The starting design is a 125-residue nanobody directed at a DUF4352 domain-containing protein from Alphaproteobacteria. All structures and binding outcomes here are computed predictions, not assay results.

Target: MLRASAIVLALLLPTTAFAEERTVTIKGGQVSTEVGLTVQVKSIKLGEDATTVRLLASFDSQATNFINMNDEQNAYLAWGDAPEQRLHMRMIGENKWMRVANGQTMEGDLVFPGAVPDDTEKLTLVFNPGQDGDDTNAPGVTVPLDIKP

Starting design: QVQLQESGGGLVQAGGSLRLSCAASGRTDSIKKYGWYRQAPGKEREFVATIASDGDTNYADSVKGRFTISRDNAKNTVYLQMNSLKPEDTAVYYCAAWPFSRESWIPVDAPPGYWGQGTQVTVSS

Computed backbone of the complex, before any changes:
Amino acid sequence: MLRASAIVLALLLPTTAFAEERTVTIKGGQVSTEVGLTVQVKSIKLGEDATTVRLLASFDSQATNFINMNDEQNAYLAWGDAPEQRLHMRMIGENKWMRVANGQTMEGDLVFPGAVPDDTEKLTLVFNPGQDGDDTNAPGVTVPLDIKP
Amino acid sequence: QVQLQESGGGLVQAGGSLRLSCAASGRTDSIKKYGWYRQAPGKEREFVATIASDGDTNYADSVKGRFTISRDNAKNTVYLQMNSLKPEDTAVYYCAAWPFSRESWIPVDAPPGYWGQGTQVTVSS
């Protein structure tokens, strides 16, 4: 009869008001392109709802006065070659094309909604996919990232 | 929103030492660096020191070797240790913070986004 039980109590309340996040400081994580754009990833915060990349970029060129790192708003963070192995960057509210003027250094904390799989050891951050690194409007940039614990 | 509150100012004799504190509250996880500025009567506010989240520090030439900026992440507090004080160091000292605006792309040399109310330091001869 009645088993008792049970009750109940199970109640875990959600003692996790928000998920545990892991921040990886990136060593290396710097790439320079032919047009004069240098990109450096400082850290990645790996969360269950979003992955956040802390980034700097500087531009020093004889070819043009500025470039756009997010010209078609198609930047992504990838752990493989398939489209489903990517997180796409959330729209940026300020300077949404990610312009970097000649002589400037810019920074941002870029958000990619979603989670990278738990066992991932390497990521690739891609700006302006399909463009050459000497493009004077939207140079392509690919940044390999090591996120091992 | 981030709030900054300075403390530790006061009167000190030349050659003495003083430690300023800046308690930060609010969304402090979005701050890329903290700093100290000072303003003497009749002068413009001037840079003193900064400390980034990675621990990197920078100092104005006038204070190098005498002042040390540090932070305690557990207490969300930034310190300015001031040694070998001179009458020229007399000023209101302000804590400042630069946000790392999420989903924004901004110059690294943008001005501080947050300021404290200031604390008076007076160095007597």

Numbering is sequential along each chain, with no antibody scheme. The binder sits mainly on its CDR3 loop, where Ile106 and Val108 form backbone hydrogen bonds with the target strand carrying Glu107 and Thr105. Binder Trp105 lies among target Leu55, Ala57, Met69, Met98, Val100 and Met106. From CDR1, Lys32 forms a salt bridge with target Glu107.

## Trial 1: p.Glu103Gly

Binder Glu103 forms a salt bridge with target Arg90, a backbone bond with Gly93 and a packing contact with Val111. Applied to this binder, p.Glu103Gly yields a tighter predicted binder, which becomes the baseline. Gly103 makes backbone bonds with target Ile92, Gly93 and Asp109. Shedding the long acidic side chain probably lets the loop settle closer.

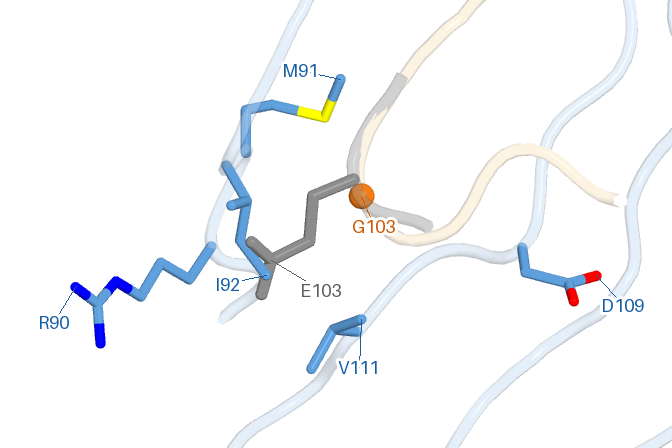
The p.Glu103Gly site, with the old residue gray, the new one orange and target residues, including Arg90, Ile92 and Asp109, blue. These views use one predicted model apiece and draw its polar contacts as dashes; the description keeps to bonds found in a majority of the models.

## Trial 2: p.Gly103Glu/p.Trp105Phe

Binder Gly103 bonds to the target backbone, while Trp105 fills a largely hydrophobic pocket and bonds to the backbone of target Arg99. Variant p.Gly103Glu/p.Trp105Phe is predicted to behave as a compromised binder. Glu103 only rests against target Gly93, and Phe105 lines less of the pocket, without tryptophan's hydrogen bonds. Either substitution could contribute.

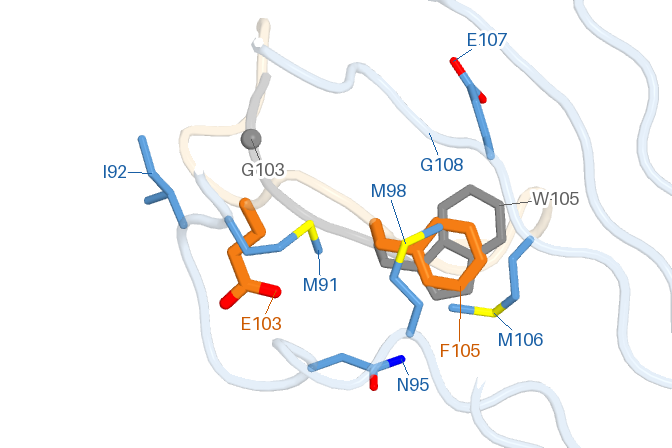
Substitutions p.Gly103Glu/p.Trp105Phe beside target Ile92, Asn95, Met98 and Met106.

## Trial 3: p.Pro107Tyr

Binder Pro107 rests against target Met106. For p.Pro107Tyr, predicted binding is much lower. No reliable pose emerges, but proline may be holding its neighbours in shape for strand pairing.

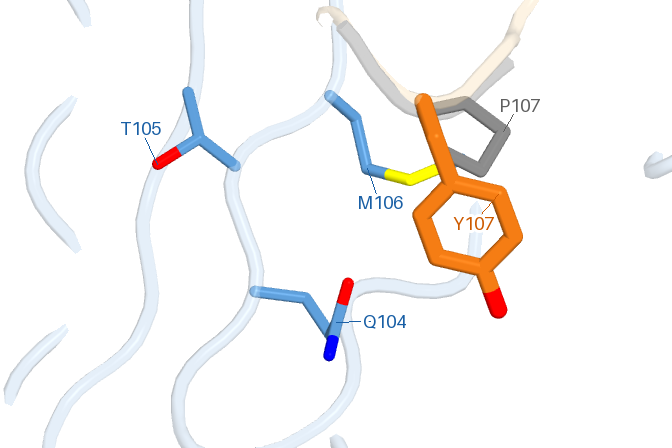
Substitution p.Pro107Tyr with target Gln104, Thr105 and Met106.

## Trial 4: p.Pro99Asp

Binder Pro99, early in CDR3, has no lasting target contact. With p.Pro99Asp present, modelled binding appears enhanced, and the variant becomes the baseline. Asp99 also stays off the target, but CDR2 gains contacts: Ala52 packs against target Arg54, Ser53 bonds to target Asp109, and Asp56 pairs with target Lys42. The effect seems indirect, perhaps a change in loop shape that reseats the binder.

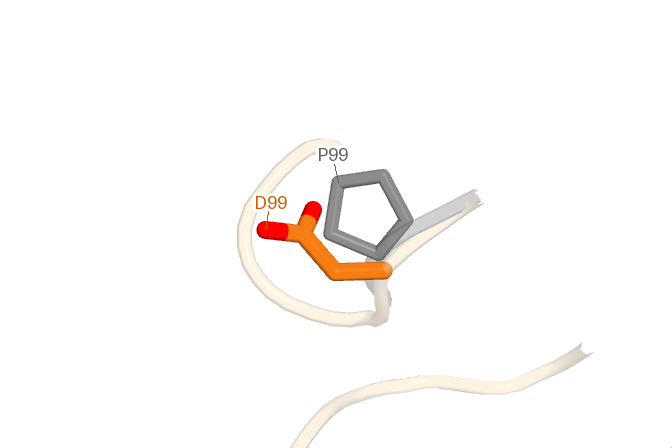
The p.Pro99Asp site, with the old binder laid onto the new pose and no target residue near enough to draw.

## Trial 5: p.Trp105Phe/p.Pro107Tyr

Binder Trp105 occupies the pocket, and Pro107 touches target Met106. Applied to the baseline, p.Trp105Phe/p.Pro107Tyr yields a far looser predicted binder. The complex cannot be placed with confidence. The tyrosine alone has that effect in trial 3, so the share due to phenylalanine is unknown.

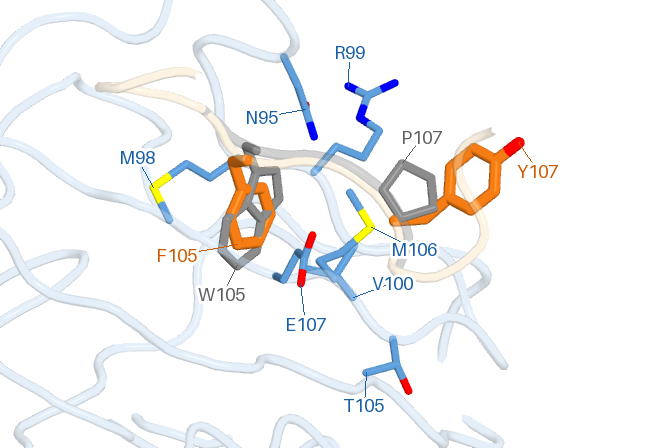
Substitutions p.Trp105Phe/p.Pro107Tyr near target Met98, Arg99, Val100 and Met106.

## Trial 6: p.Ile106Arg

Binder Ile106 pairs with target Glu107 through its backbone. Variant p.Ile106Arg behaves as a weaker binder in the prediction. Arg106 keeps that bond but gains no salt bridge. Binder Ala52 and Ser53 lose their contacts, and binder Arg102 nears the like-charged target Lys45. This shift plausibly outweighs a backbone bond gained between binder Gly103 and target Asp109.

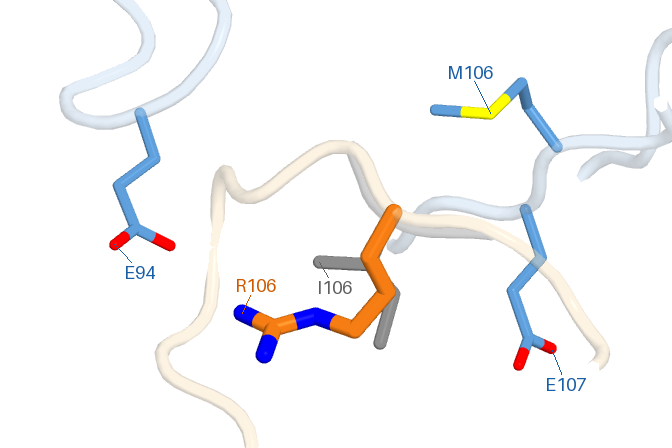
Substitution p.Ile106Arg beside target Glu94, Met106 and Glu107.

## Trial 7: p.Arg102Tyr/p.Pro107Gly

Binder Arg102 grazes target Glu94, and binder Pro107 leans on target Met106. For p.Arg102Tyr/p.Pro107Gly, computed binding is much lower. There is no dependable pose to inspect. Glycine may slacken a loop that proline keeps rigid, though its effect cannot be separated from the tyrosine's.

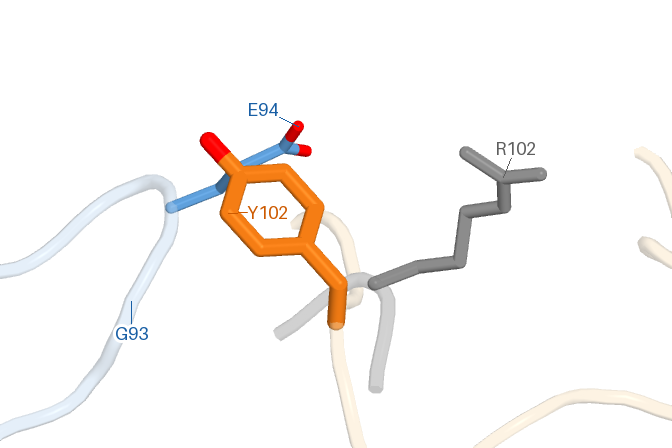
Substitution p.Arg102Tyr, laid onto the earlier pose, near target Gly93 and Glu94.

## Trial 8: p.Trp105Gln

Binder Trp105 contacts the methionines and aliphatic residues of the target pocket. In the presence of p.Trp105Gln, predicted binding appears greatly diminished. The variant finds no convincing pose. A smaller, polar glutamine can donate a hydrogen bond, but probably cannot replace the broad nonpolar surface of the indole ring.

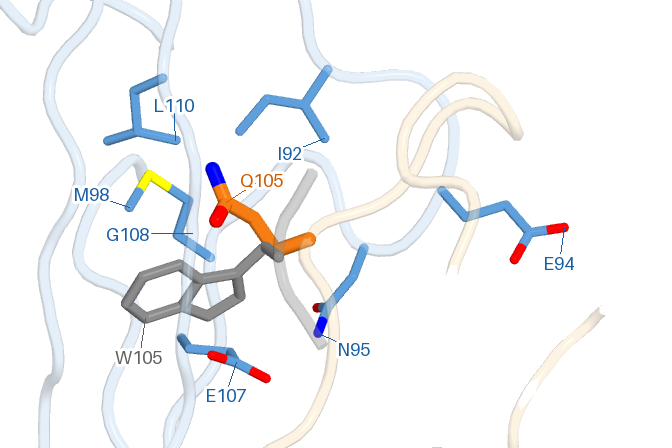
Substitution p.Trp105Gln, laid onto the earlier pose, among target Asn95, Met98, Glu107 and Gly108.

## Trial 9: p.Gly113Asp

Binder Gly113, late in CDR3, makes no persistent contact. Applying p.Gly113Asp yields a binder predicted to be about equivalent to the baseline, which stands. Asp113 does not engage the target either, which may explain the tolerance, although binder Ser53 loses its bond to target Asp109.

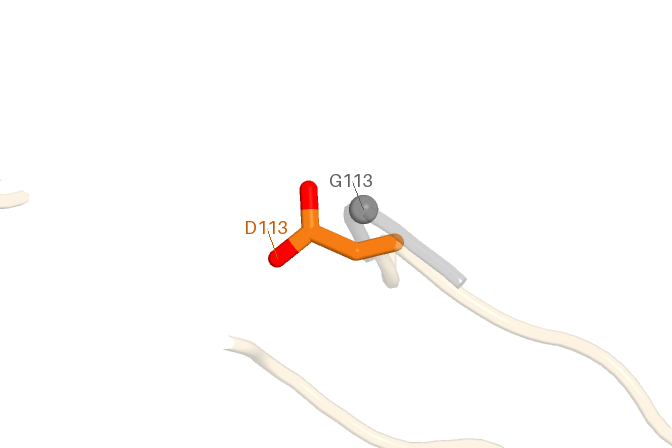
The p.Gly113Asp site, with no target residue close enough to show.

## Trial 10: p.Lys32Thr/p.Ser104Gly

Binder Lys32 now only brushes target Asp109, with which binder Ser104 shares a backbone bond. Variant p.Lys32Thr/p.Ser104Gly is predicted to behave much like the baseline and is not kept. Thr32 remains peripheral, while Gly104 trades the bond for light contacts with target Ile92 and Glu107 through Asp109. These may offset the loss.

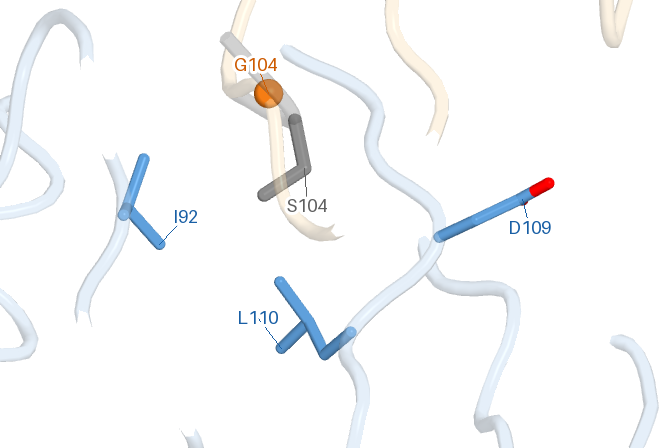
Substitution p.Ser104Gly beside target Ile92, Asp109 and Leu110.

## Trial 11: p.Asp54Trp

Binder Asp54, in CDR2, hydrogen bonds to target Ser43 and forms a salt bridge with target Arg54. For p.Asp54Trp, expected binding is far lower. Trp54 lies against target Lys45, Thr52 and Arg54 without either polar interaction, and binder Ala52 loses its contact. Aromatic bulk seems a poor exchange for negative charge on this basic patch.

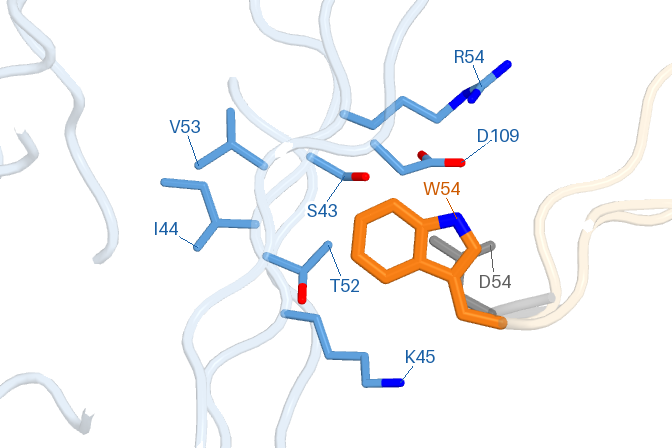
Substitution p.Asp54Trp near target Ser43, Lys45, Thr52 and Arg54, with the old binder laid onto the new pose.

## Trial 12: p.Lys33Phe/p.Ile106Arg

Binder Lys33 and Ile106 both hold target Glu107, by a salt bridge and a backbone bond respectively. With p.Lys33Phe/p.Ile106Arg present, modelled binding appears sharply diminished. The backbone bond survives, but Phe33 has no stable contact and CDR2 loses interactions with target Ser43, Arg54 and Asp109. The drop exceeds that of p.Ile106Arg alone, suggesting that the salt bridge matters.

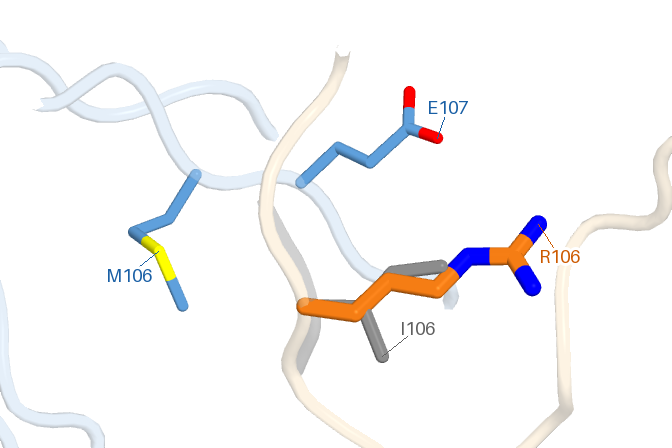
Substitution p.Ile106Arg with target Met106 and Glu107.

## Trial 13: p.Ala52Ile

Binder Ala52 sits against target Arg54. Applied to the baseline, p.Ala52Ile yields a much looser predicted binder. Ile52 still touches that arginine, while binder Ser53 loses its bond to target Asp109. The same loss is tolerated in trial 9, so the contacts do not explain the drop; crowding by the branched side chain is one possibility.

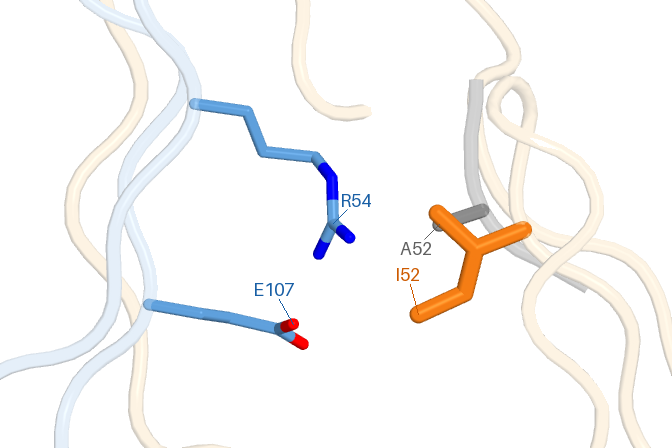
Substitution p.Ala52Ile beside target Arg54 and Glu107.

## Trial 14: p.Asp56Glu/p.Gly103Thr

Binder Asp56 forms salt bridges with target Lys42 and Arg54, and binder Gly103 now just skims target Glu94. Variant p.Asp56Glu/p.Gly103Thr is predicted to behave as an improved binder and becomes the baseline. Glu56 keeps both bridges and adds packing against target Arg54. Thr103 rests on target Glu94 and bonds to its backbone, while binder Ser104 gains a backbone bond to target Ile92. Glutamate's reach, threonine's hydroxyl or both may be responsible.

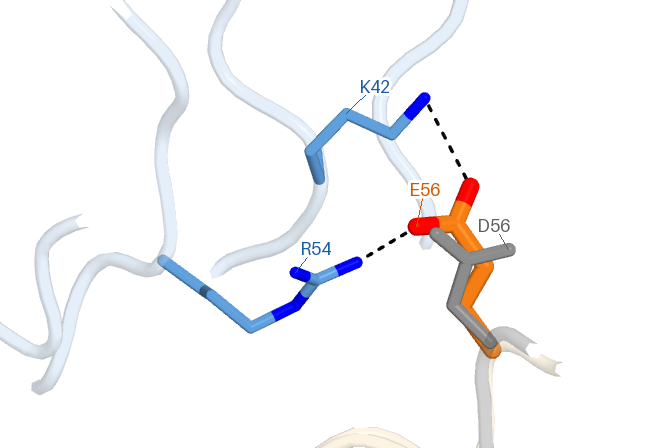
Substitution p.Asp56Glu with target Lys42 and Arg54.

## Trial 15: p.Ser104Ile

Binder Ser104 bonds to the backbones of target Ile92 and Asp109. For p.Ser104Ile, predicted binding is far lower. Ile104 exchanges those bonds for contact with target Met91, and binder Thr103 stops packing against target Glu94. Since glycine is tolerated here in trial 10, bulk is a likelier cause than the missing hydroxyl.

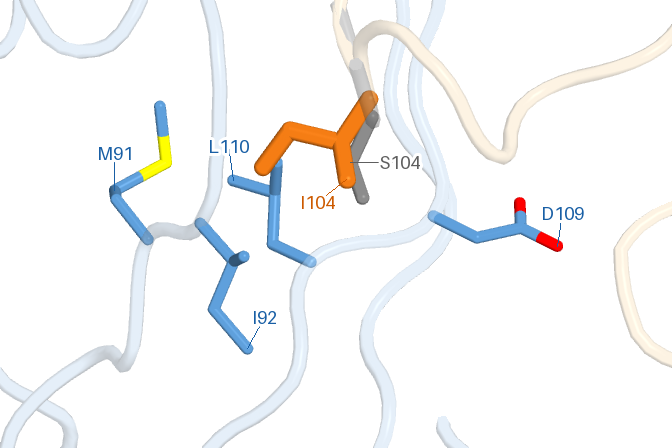
Substitution p.Ser104Ile among target Met91, Ile92, Asp109 and Leu110.

## Trial 16: p.Pro107Thr

Binder Pro107 still lies against target Met106. In the presence of p.Pro107Thr, computed binding appears strongly diminished. As with every variant lacking this proline, the pose is unresolved. Large and small replacements fare alike, which suggests that the ring's restraint on the backbone is important.

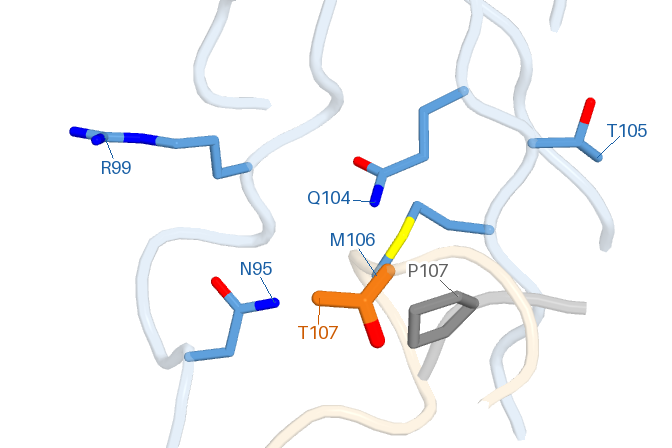
Substitution p.Pro107Thr, laid onto the earlier pose, near target Gln104, Thr105 and Met106.

## The resulting design

The best design carries p.Asp56Glu/p.Pro99Asp/p.Glu103Thr relative to the start. It is predicted to bind far better than the starting design, with moderate confidence in the modelled interface.

Final design: QVQLQESGGGLVQAGGSLRLSCAASGRTDSIKKYGWYRQAPGKEREFVATIASDGETNYADSVKGRFTISRDNAKNTVYLQMNSLKPEDTAVYYCAAWDFSRTSWIPVDAPPGYWGQGTQVTVSS

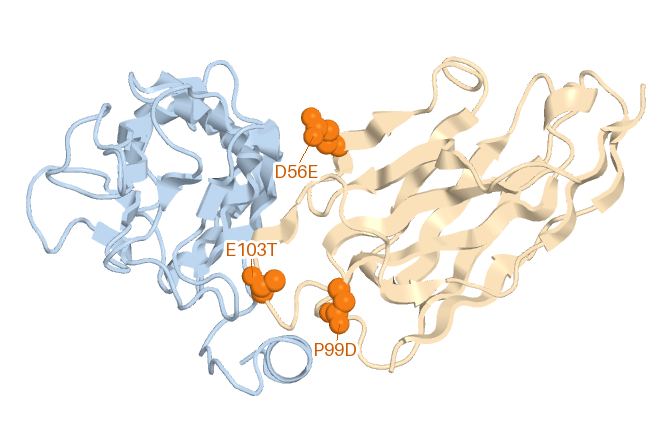
The final complex, with the target pale blue, the binder pale orange and side chains that differ from the start as orange spheres.

The predictions favor a CDR3 that seats Trp105 in the target's hydrophobic pocket and pairs with the adjoining strand through Ile106 and Val108, with Pro107 between them. They prefer a small residue at binder position 104, glycine or threonine over glutamate at 103, and aspartate over proline at 99.

In CDR2, they favor a small Ala52 and acidic residues at 54 and 56, facing target Lys42 and Arg54. In CDR1, they support keeping Lys33 opposite target Glu107. Binder positions 32 and 113 appear tolerant of the substitutions tried. The changes they disfavor are replacing Trp105 or Pro107, placing arginine at binder position 106, and adding hydrophobic bulk at 52, 54 or 104.